Designing a nanobody against a Weissella DUF1828 protein

How can a binder cover a surface where acidic side chains lie among tyrosines and aliphatic groups? Burying nonpolar atoms is generally favorable, but taking water away from a charge is costly. A nanobody faces this problem on the DUF1828 domain-containing protein from Weissella. All structures and binding effects described here are computed, not measured.

Target sequence: MIDITQLENAWRSENGPKPRFEKMTADIVKIETSYLDVEGLPITLYVYEESSLFGSQLRISDGGYVTEDLALAEGRGELTRSELNDVKTQLKGTDVRLDKRDASLYMKTKFEDYDVDVVRLCETIQRLQQ

Starting nanobody: DVQLVESGGGLVQAGGSLRLSCAASGFEDFFSYMYWGRQAPGKGREWVSGIRPGRMRTAYASSVKGRFTISRDNAKNTLYLQMNNLKPEDTALYYCARRDFFERGRKYWGQGTQVTVSS

Predicted structure:
């Protein structure tokens, strides 16, 4: 379970204005950032815990909005396999990954680094939407 | 449980209008994109129009652009498709759809509502 107060207190001011936090479910926190997307709206991300054999880790995800927005720009409901591969190619050299199951963009992060990784994911999203 | 229920279909003469509704219930999928699709007999599914919750960005397939308008009432959790100047080639089963991020991107479709456009 993720504690909003802990996330709020851990946000470092050098990473920009503190986002707005909202608990979506017991396990998922929505983060409305100060970064703007191609439509001029705040980039909104979702943070949740992901269990592994070696403990828990946080995942920051766009919820699939970026790839669906790209498909919408092409007049379609989803990207083709080739277009998804193009997105993966553009992500090379970054810590941002494409989840093939739901076409979301995400990063694995640790609590102490989540604010930096939120910024990195936002910057990657802005670059992909150019 | 997640449900998508379409309504508003029917028989209409060419040039006429219909308004389709899609009632969504039992979900916490606030950030999933929703869309209308259609399937004519013997043809594959065709994406018609999509809208993002909270962003209000819309898009349309070229075959319906200028004639169809998608909208959403977030308070009622209902997606709409206003269909004007209908043509016989618009005859199809119309369904709404969304993705559920937390069920590994599972796509949900309603059962659909039939639109039949006579000449």
């Amino acid at each position: 379970m993720i504690d909003i107060t802990q996330l709020e207190n851990a946000w470092r001011s050098e990473n920009g204005p503190k986002p707005r936090f909202e608990k979506m479910t017991a396990d998922i926190v929505k983060i409305e950032t100060s970064y703007l997307d191609v439509e001029g709206l705040p980039i909104t991300l979702y943070v949740y815990e992901e269990s592994s054999l070696f403990g828990s880790q946080l995942r920051i995800s766009d919820g699939g909005y970026v790839t669906e927005d790209l498909a919408l720009a092409e007049g379609r409901g989803e990207l083709t396999r080739s277009e998804l591969n193009d997105v993966k190619t553009q992500l090379k050299g970054t810590d941002v990954r494409l989840d093939k199951r739901d076409a979301s963009l995400y990063m694995k992060t640790k609590f102490e680094d989540y604010d930096v990784d939120v910024v990195r994911l936002c910057e990657t999203i802005q670059r992909l939407q150019q | 449980d997640v449900q998508l229920v379409e309504s508003g279909g029917g028989l209409v003469q060419a040039g006429g209008s219909l308004r389709l509704s899609c009632a969504a219930s039992g979900f916490e999928d606030f950030f999933s994109y929703m869309y209308w699709g259609r399937q004519a007999p013997g043809k594959g599914r065709e994406w018609v129009s999509g809208i993002r919750p909270g962003r209000m960005r819309t898009a349309y397939a070229s075959s319906v652009k200028g004639r169809f308008t998608i909208s959403r009432d977030n308070a009622k959790n209902t997606l709409y498709l206003q269909m004007n100047n209908l043509k016989p080639e618009d005859t199809a089963l119309y369904y709404c759809a969304r993705r559920d991020f937390f069920e590994r991107g599972r796509k949900y479709w309603g059962q659909g509502t039939q639109v039949t456009v006579s000449s």

Numbering runs sequentially along each chain rather than by an antibody scheme. Every substitution is in the binder, and each trial is compared with the reference, the best design so far. The first reference is the starting nanobody, which has no reliable placement on the target.

1. What do T58V in CDR2 and K107G in CDR3 do? The variant ranks worse and is dropped. It gives up a hydroxyl and a positive charge, but neither design can be placed with confidence, so contacts cannot explain the decline.

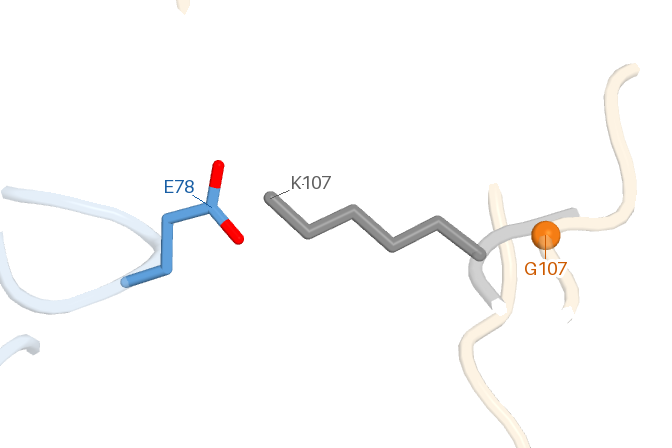
K107G is shown with target E78, the old side chain in gray, the new residue in orange and the target in blue. Here and below, any dashes link polar atoms that lie close in one sampled model; a bond that most other predictions lack is treated as absent in the text.

2. How do the CDR1 substitutions F31T and S32Y fare? They rank about level with the reference, which stays. Removing one aromatic ring and adding another next door leaves the binding geometry unresolved.

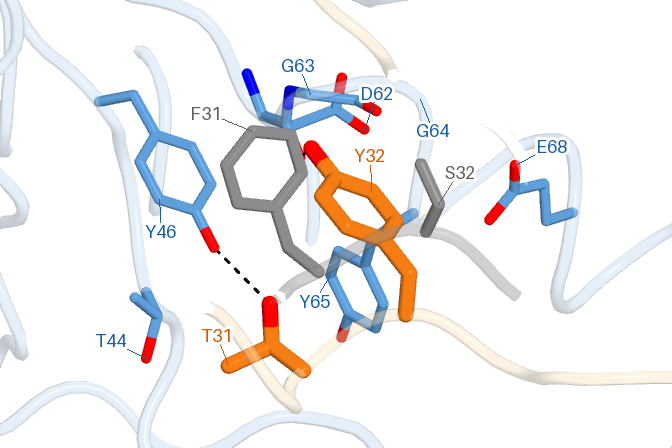
S32Y and F31T are shown with target T44, Y46, Y65 and E68.

3. What if F31T comes with S32I in CDR1, G54S in CDR2 and R99K in CDR3? This set is predicted to stabilize the complex and becomes the reference. A defined pose emerges: binder K99 forms a salt bridge with target E68, and binder S54 grazes target L41. Neither new CDR1 residue makes a lasting contact, and no single substitution can be credited.

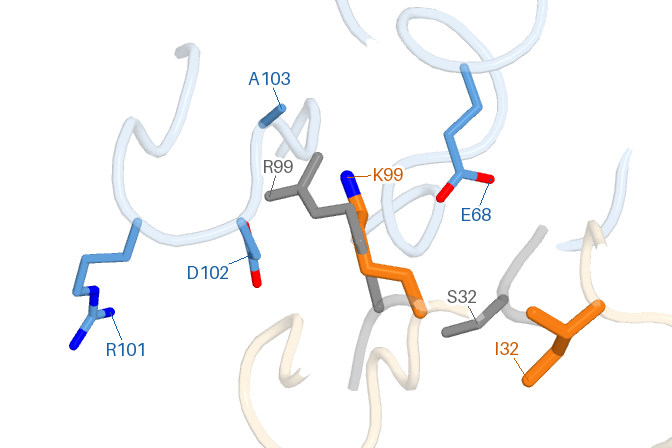
R99K and S32I are shown with target E68, R101, D102 and A103.

4. Do E28M in CDR1 and R104Y in CDR3 change the ranking? It is essentially unchanged, and neither is kept. Tyrosine rests against target R101, replacing a close approach of like charges, while methionine loses glutamate's faint contact with target T25. The apparent electrostatic relief brings no net benefit, and the contacts do not show why.

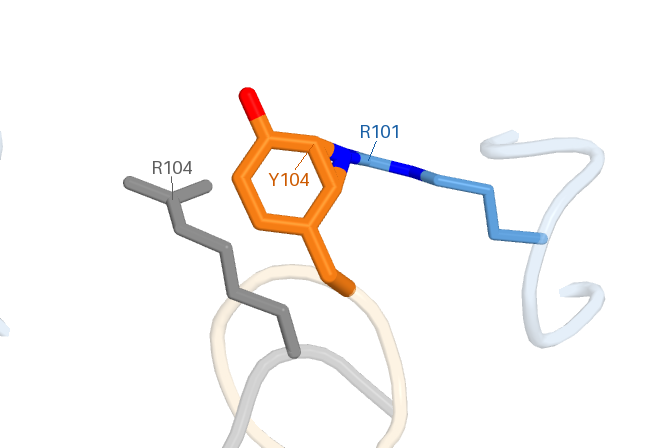
R104Y is shown with target R101, the old binder laid onto the new pose.

5. What follows from E28S in CDR1 with F101M and E103P in CDR3? The design ranks far better, and all three carry forward. The pose shifts, and proline lies against target I28, Y46 and Y48, whereas glutamate had no steady partner. Methionine trades phenylalanine's packing around target Y46 and Y48 for G64 and E68, adding a backbone hydrogen bond to Y46. Binder S28 stays unengaged. Proline's nonpolar ring plausibly suits these strand residues, though its effect is not isolated.

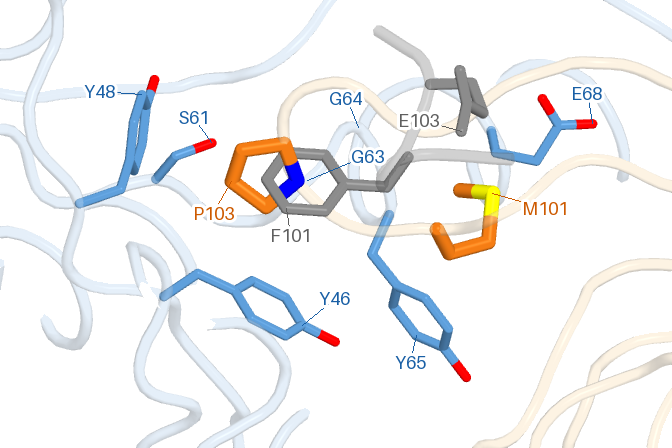
F101M and E103P are shown with target Y46, Y48, G64 and E68, the old binder laid onto the new pose.

6. How does R52L in CDR2 do alongside F102W in CDR3? The pair is superior by the score and is adopted. Leucine gives up arginine's salt bridges to target E39 and D69 but fits against the helix at Y65, E68, D69 and L72. Tryptophan keeps phenylalanine's partners, target M24 and Y46. Binder R57 settles against the helix too, and binder D29 pairs with target K30. Improved packing may outweigh the lost charge pairs.

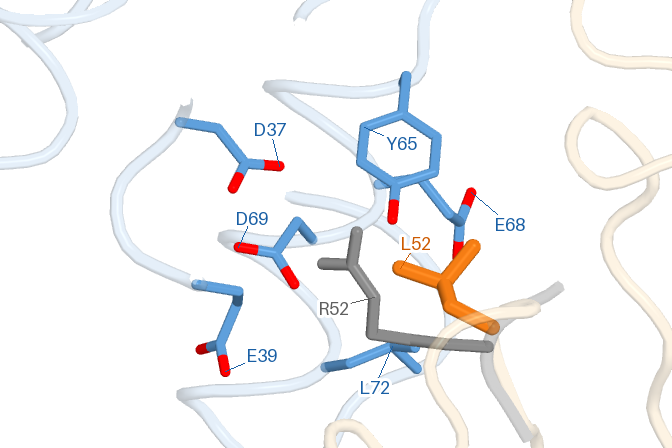
R52L is shown with target E39, Y65, E68, D69 and L72.

7. What happens with L52Y in CDR2 plus M101H and W102L in CDR3? They are predicted to destabilize the complex greatly, so the reference holds. Tyrosine loses leucine's contacts with target E68 and L72, suggesting a poorer fit to the helix. Histidine hydrogen-bonds to target E68, but binder Y33 stops doing so, and binder D29 loses its salt bridge. Binder L102 still reaches target M24 and Y46.

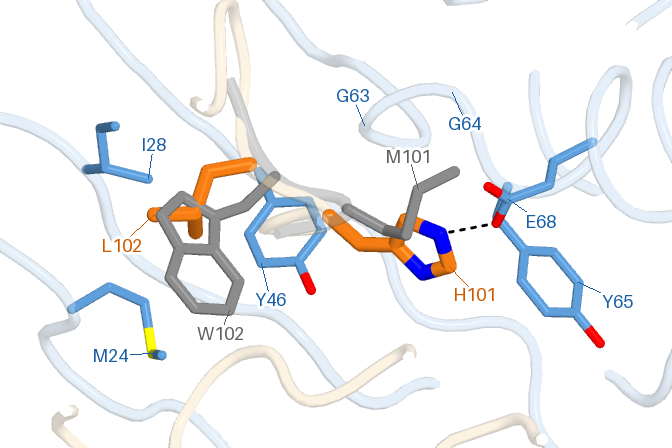
M101H and W102L are shown with target M24, Y46, Y65 and E68.

8. Where do L52R and S54I, both in CDR2, leave the design? It ranks worse and is set aside. Isoleucine meets target L41 more fully than serine does, but arginine covers only target Y65 and L72, without recovering its earlier salt bridges. An unpaired charge here may be costly. Binder P103 also slips off target I28.

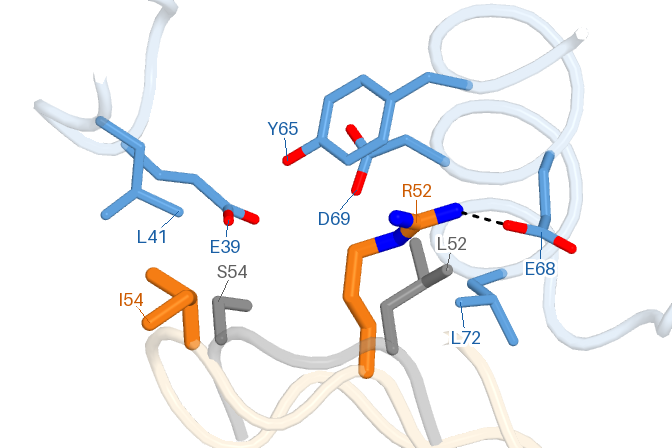
L52R and S54I are shown with target L41, Y65, D69 and L72.

9. What is the effect of D29E in CDR1 with L52Y, M56K and R57Y in CDR2? By the score, the variant is far inferior, and nothing is kept. Binder position 29 loses its salt bridge to target K30, and position 57 loses those to target E39 and D69, though its ring touches E39. Binder Y52 only skims the helix, and position 56 remains unengaged. Lost charge pairing and looser packing probably both contribute.

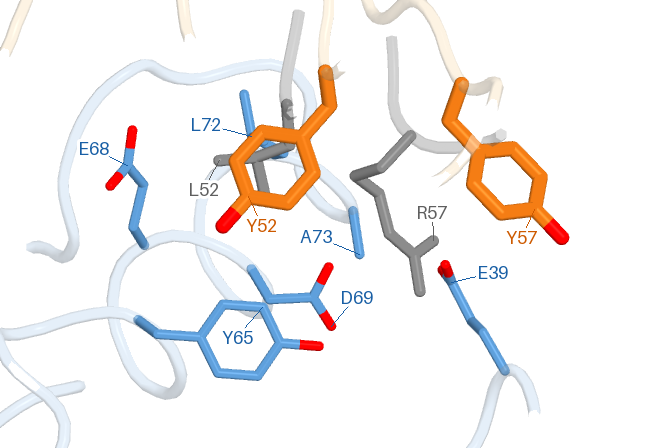
L52Y and R57Y are shown with target E39, Y65, D69 and L72.

10. How do L52Y and R57I in CDR2 combine with P103E in CDR3? They rank far worse and are discarded. No dependable pose remains, so the new contacts are unknown. The set alters both nonpolar footholds and removes an arginine paired with target E39 and D69, any of which could matter.

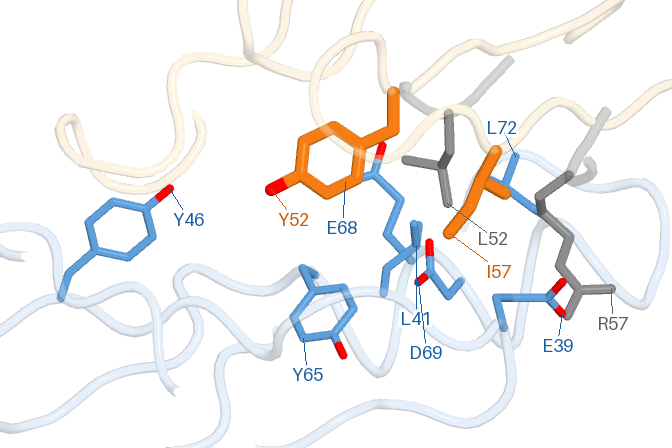
L52Y and R57I are shown with target E39, Y65, D69 and L72.

11. What comes of D29S and T31Q in CDR1? The pair is predicted to stabilize the complex and joins the reference. Glutamine reaches target T44 and Y65, whereas threonine lay against target Y46, and binder M101 also gains contact with Y65. Serine forfeits the salt bridge to target K30, which therefore appears dispensable in this combination.

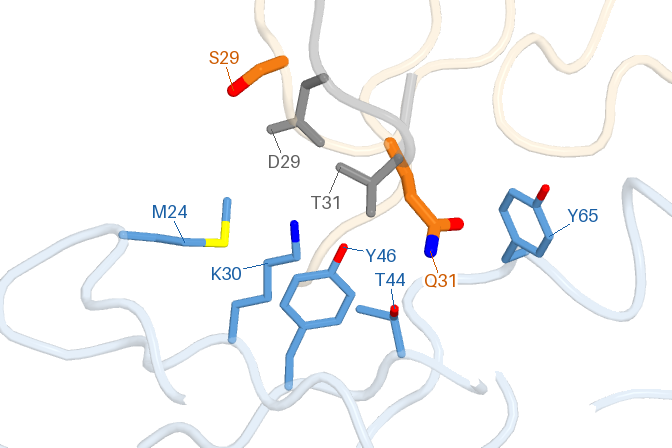
T31Q and D29S are shown with target K30, T44, Y46 and Y65.

12. What results from M56G in CDR2 with W102I and R104G in CDR3? The design ranks better and becomes the reference. Isoleucine keeps target Y46 but releases M24. Binder position 104 loses a salt bridge to target E50 and a hydrogen bond to the E49 backbone, while position 56 still has no partner. Gains in CDR1 may compensate: binder S29 hydrogen-bonds to target E22 and K30, and binder F30 meets target Y46.

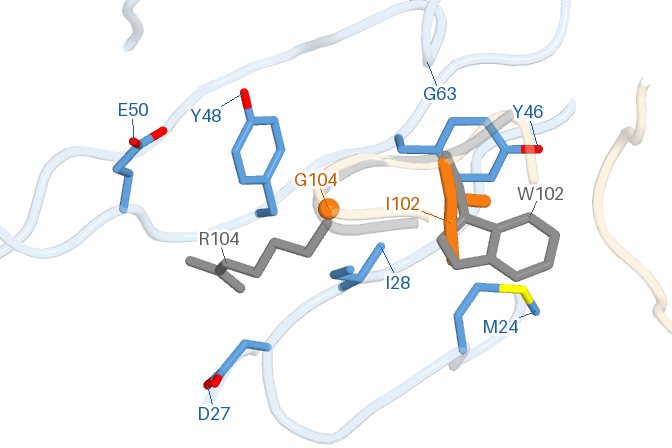
W102I and R104G are shown with target M24, Y46, Y48 and E50.

13. How does the design respond to S29F and Y33N in CDR1, R55G in CDR2 and P103G in CDR3? Large destabilization is predicted, and the reference stands. The variant cannot be placed reliably. In the reference, binder R55 bridges to target D37 and D69, while binder S29 supplies hydrogen bonds, Y33 covers the helix and P103 covers the strands. The cost cannot be divided among them.

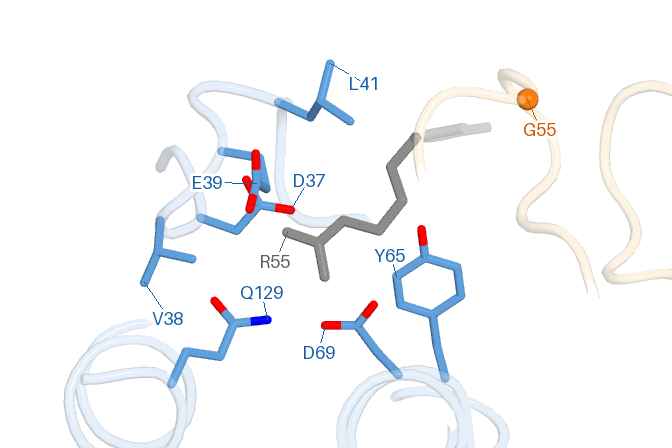
R55G is shown with target D37, E39, Y65 and D69, the variant laid onto the earlier design's pose.

14. What about S54P and R55Y in CDR2 with M101F in CDR3? This set is inferior by the score and is not retained. Proline loses serine's hydrogen bond to target Y65. Tyrosine keeps only target L41 among arginine's partners, giving up both salt bridges. Phenylalanine adds contacts with target Y46 and Y65, apparently too little to offset these losses and others in CDR1.

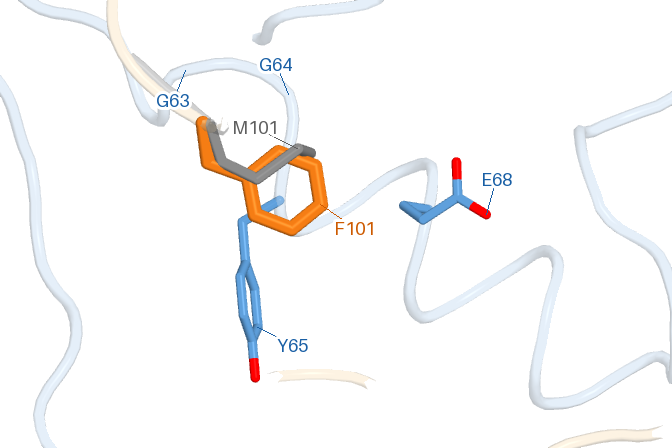
M101F is shown with target G63, G64, Y65 and E68.

15. Where do Q31T and Y33N in CDR1 with P103G in CDR3 rank? They rank far worse, leaving the reference unchanged. Threonine loses glutamine's hold on target Y46 and Y65, and glycine loses proline's on target I28, Y46 and Y48. Asparagine hydrogen-bonds to target E68 but no longer reaches L72. A new salt bridge from binder K107 to target E78 seems a poor exchange for so much packing.

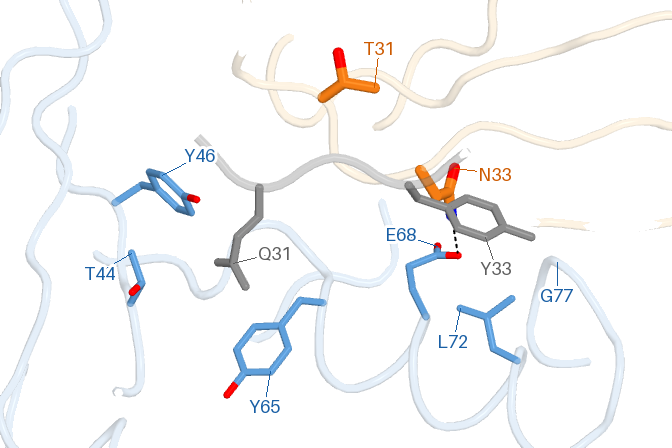
Y33N and Q31T are shown with target Y46, Y65, E68 and L72.

The best design overall comes from trial 12 and carries the substitutions accumulated through trials 3, 5, 6, 11 and 12. It ranks far better than the start, and its interface is predicted with confidence.

Final nanobody: DVQLVESGGGLVQAGGSLRLSCAASGFSSFQIYMYWGRQAPGKGREWVSGILPSRGRTAYASSVKGRFTISRDNAKNTLYLQMNNLKPEDTALYYCARKDMIPGGRKYWGQGTQVTVSS

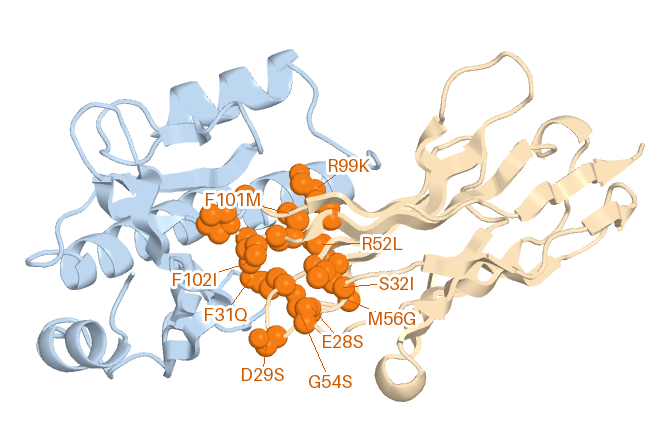
The whole final complex is shown with the target in pale blue, the binder in pale orange and side chains that differ from the start as orange spheres.

Because substitutions always come in groups, the preferences at single positions are inferences. On the target's helix, the predictions favor nonpolar packing from binder L52, supported by Y33 and A59, with flexible M101 against target G63, G64 and E68. Binder framework residue W47 covers the adjoining target loop from G75 to G77. For the target's acidic D37, E39 and D69, they favor arginines at binder positions 55 and 57.

On the strands around target Y46, the predictions favor the nonpolar binder residues F30, I102 and especially P103. Neutral polar residues complete the interface, with binder S29 hydrogen-bonding to target E22 and K30, binder Q31 to target Y46 through the backbone, and binder S54 to target Y65. They disfavor combinations that put tyrosine or arginine at binder position 52, an aromatic ring at 101, asparagine at 33, or glycine or glutamate at 103, and those that remove the arginine at 55 or 57.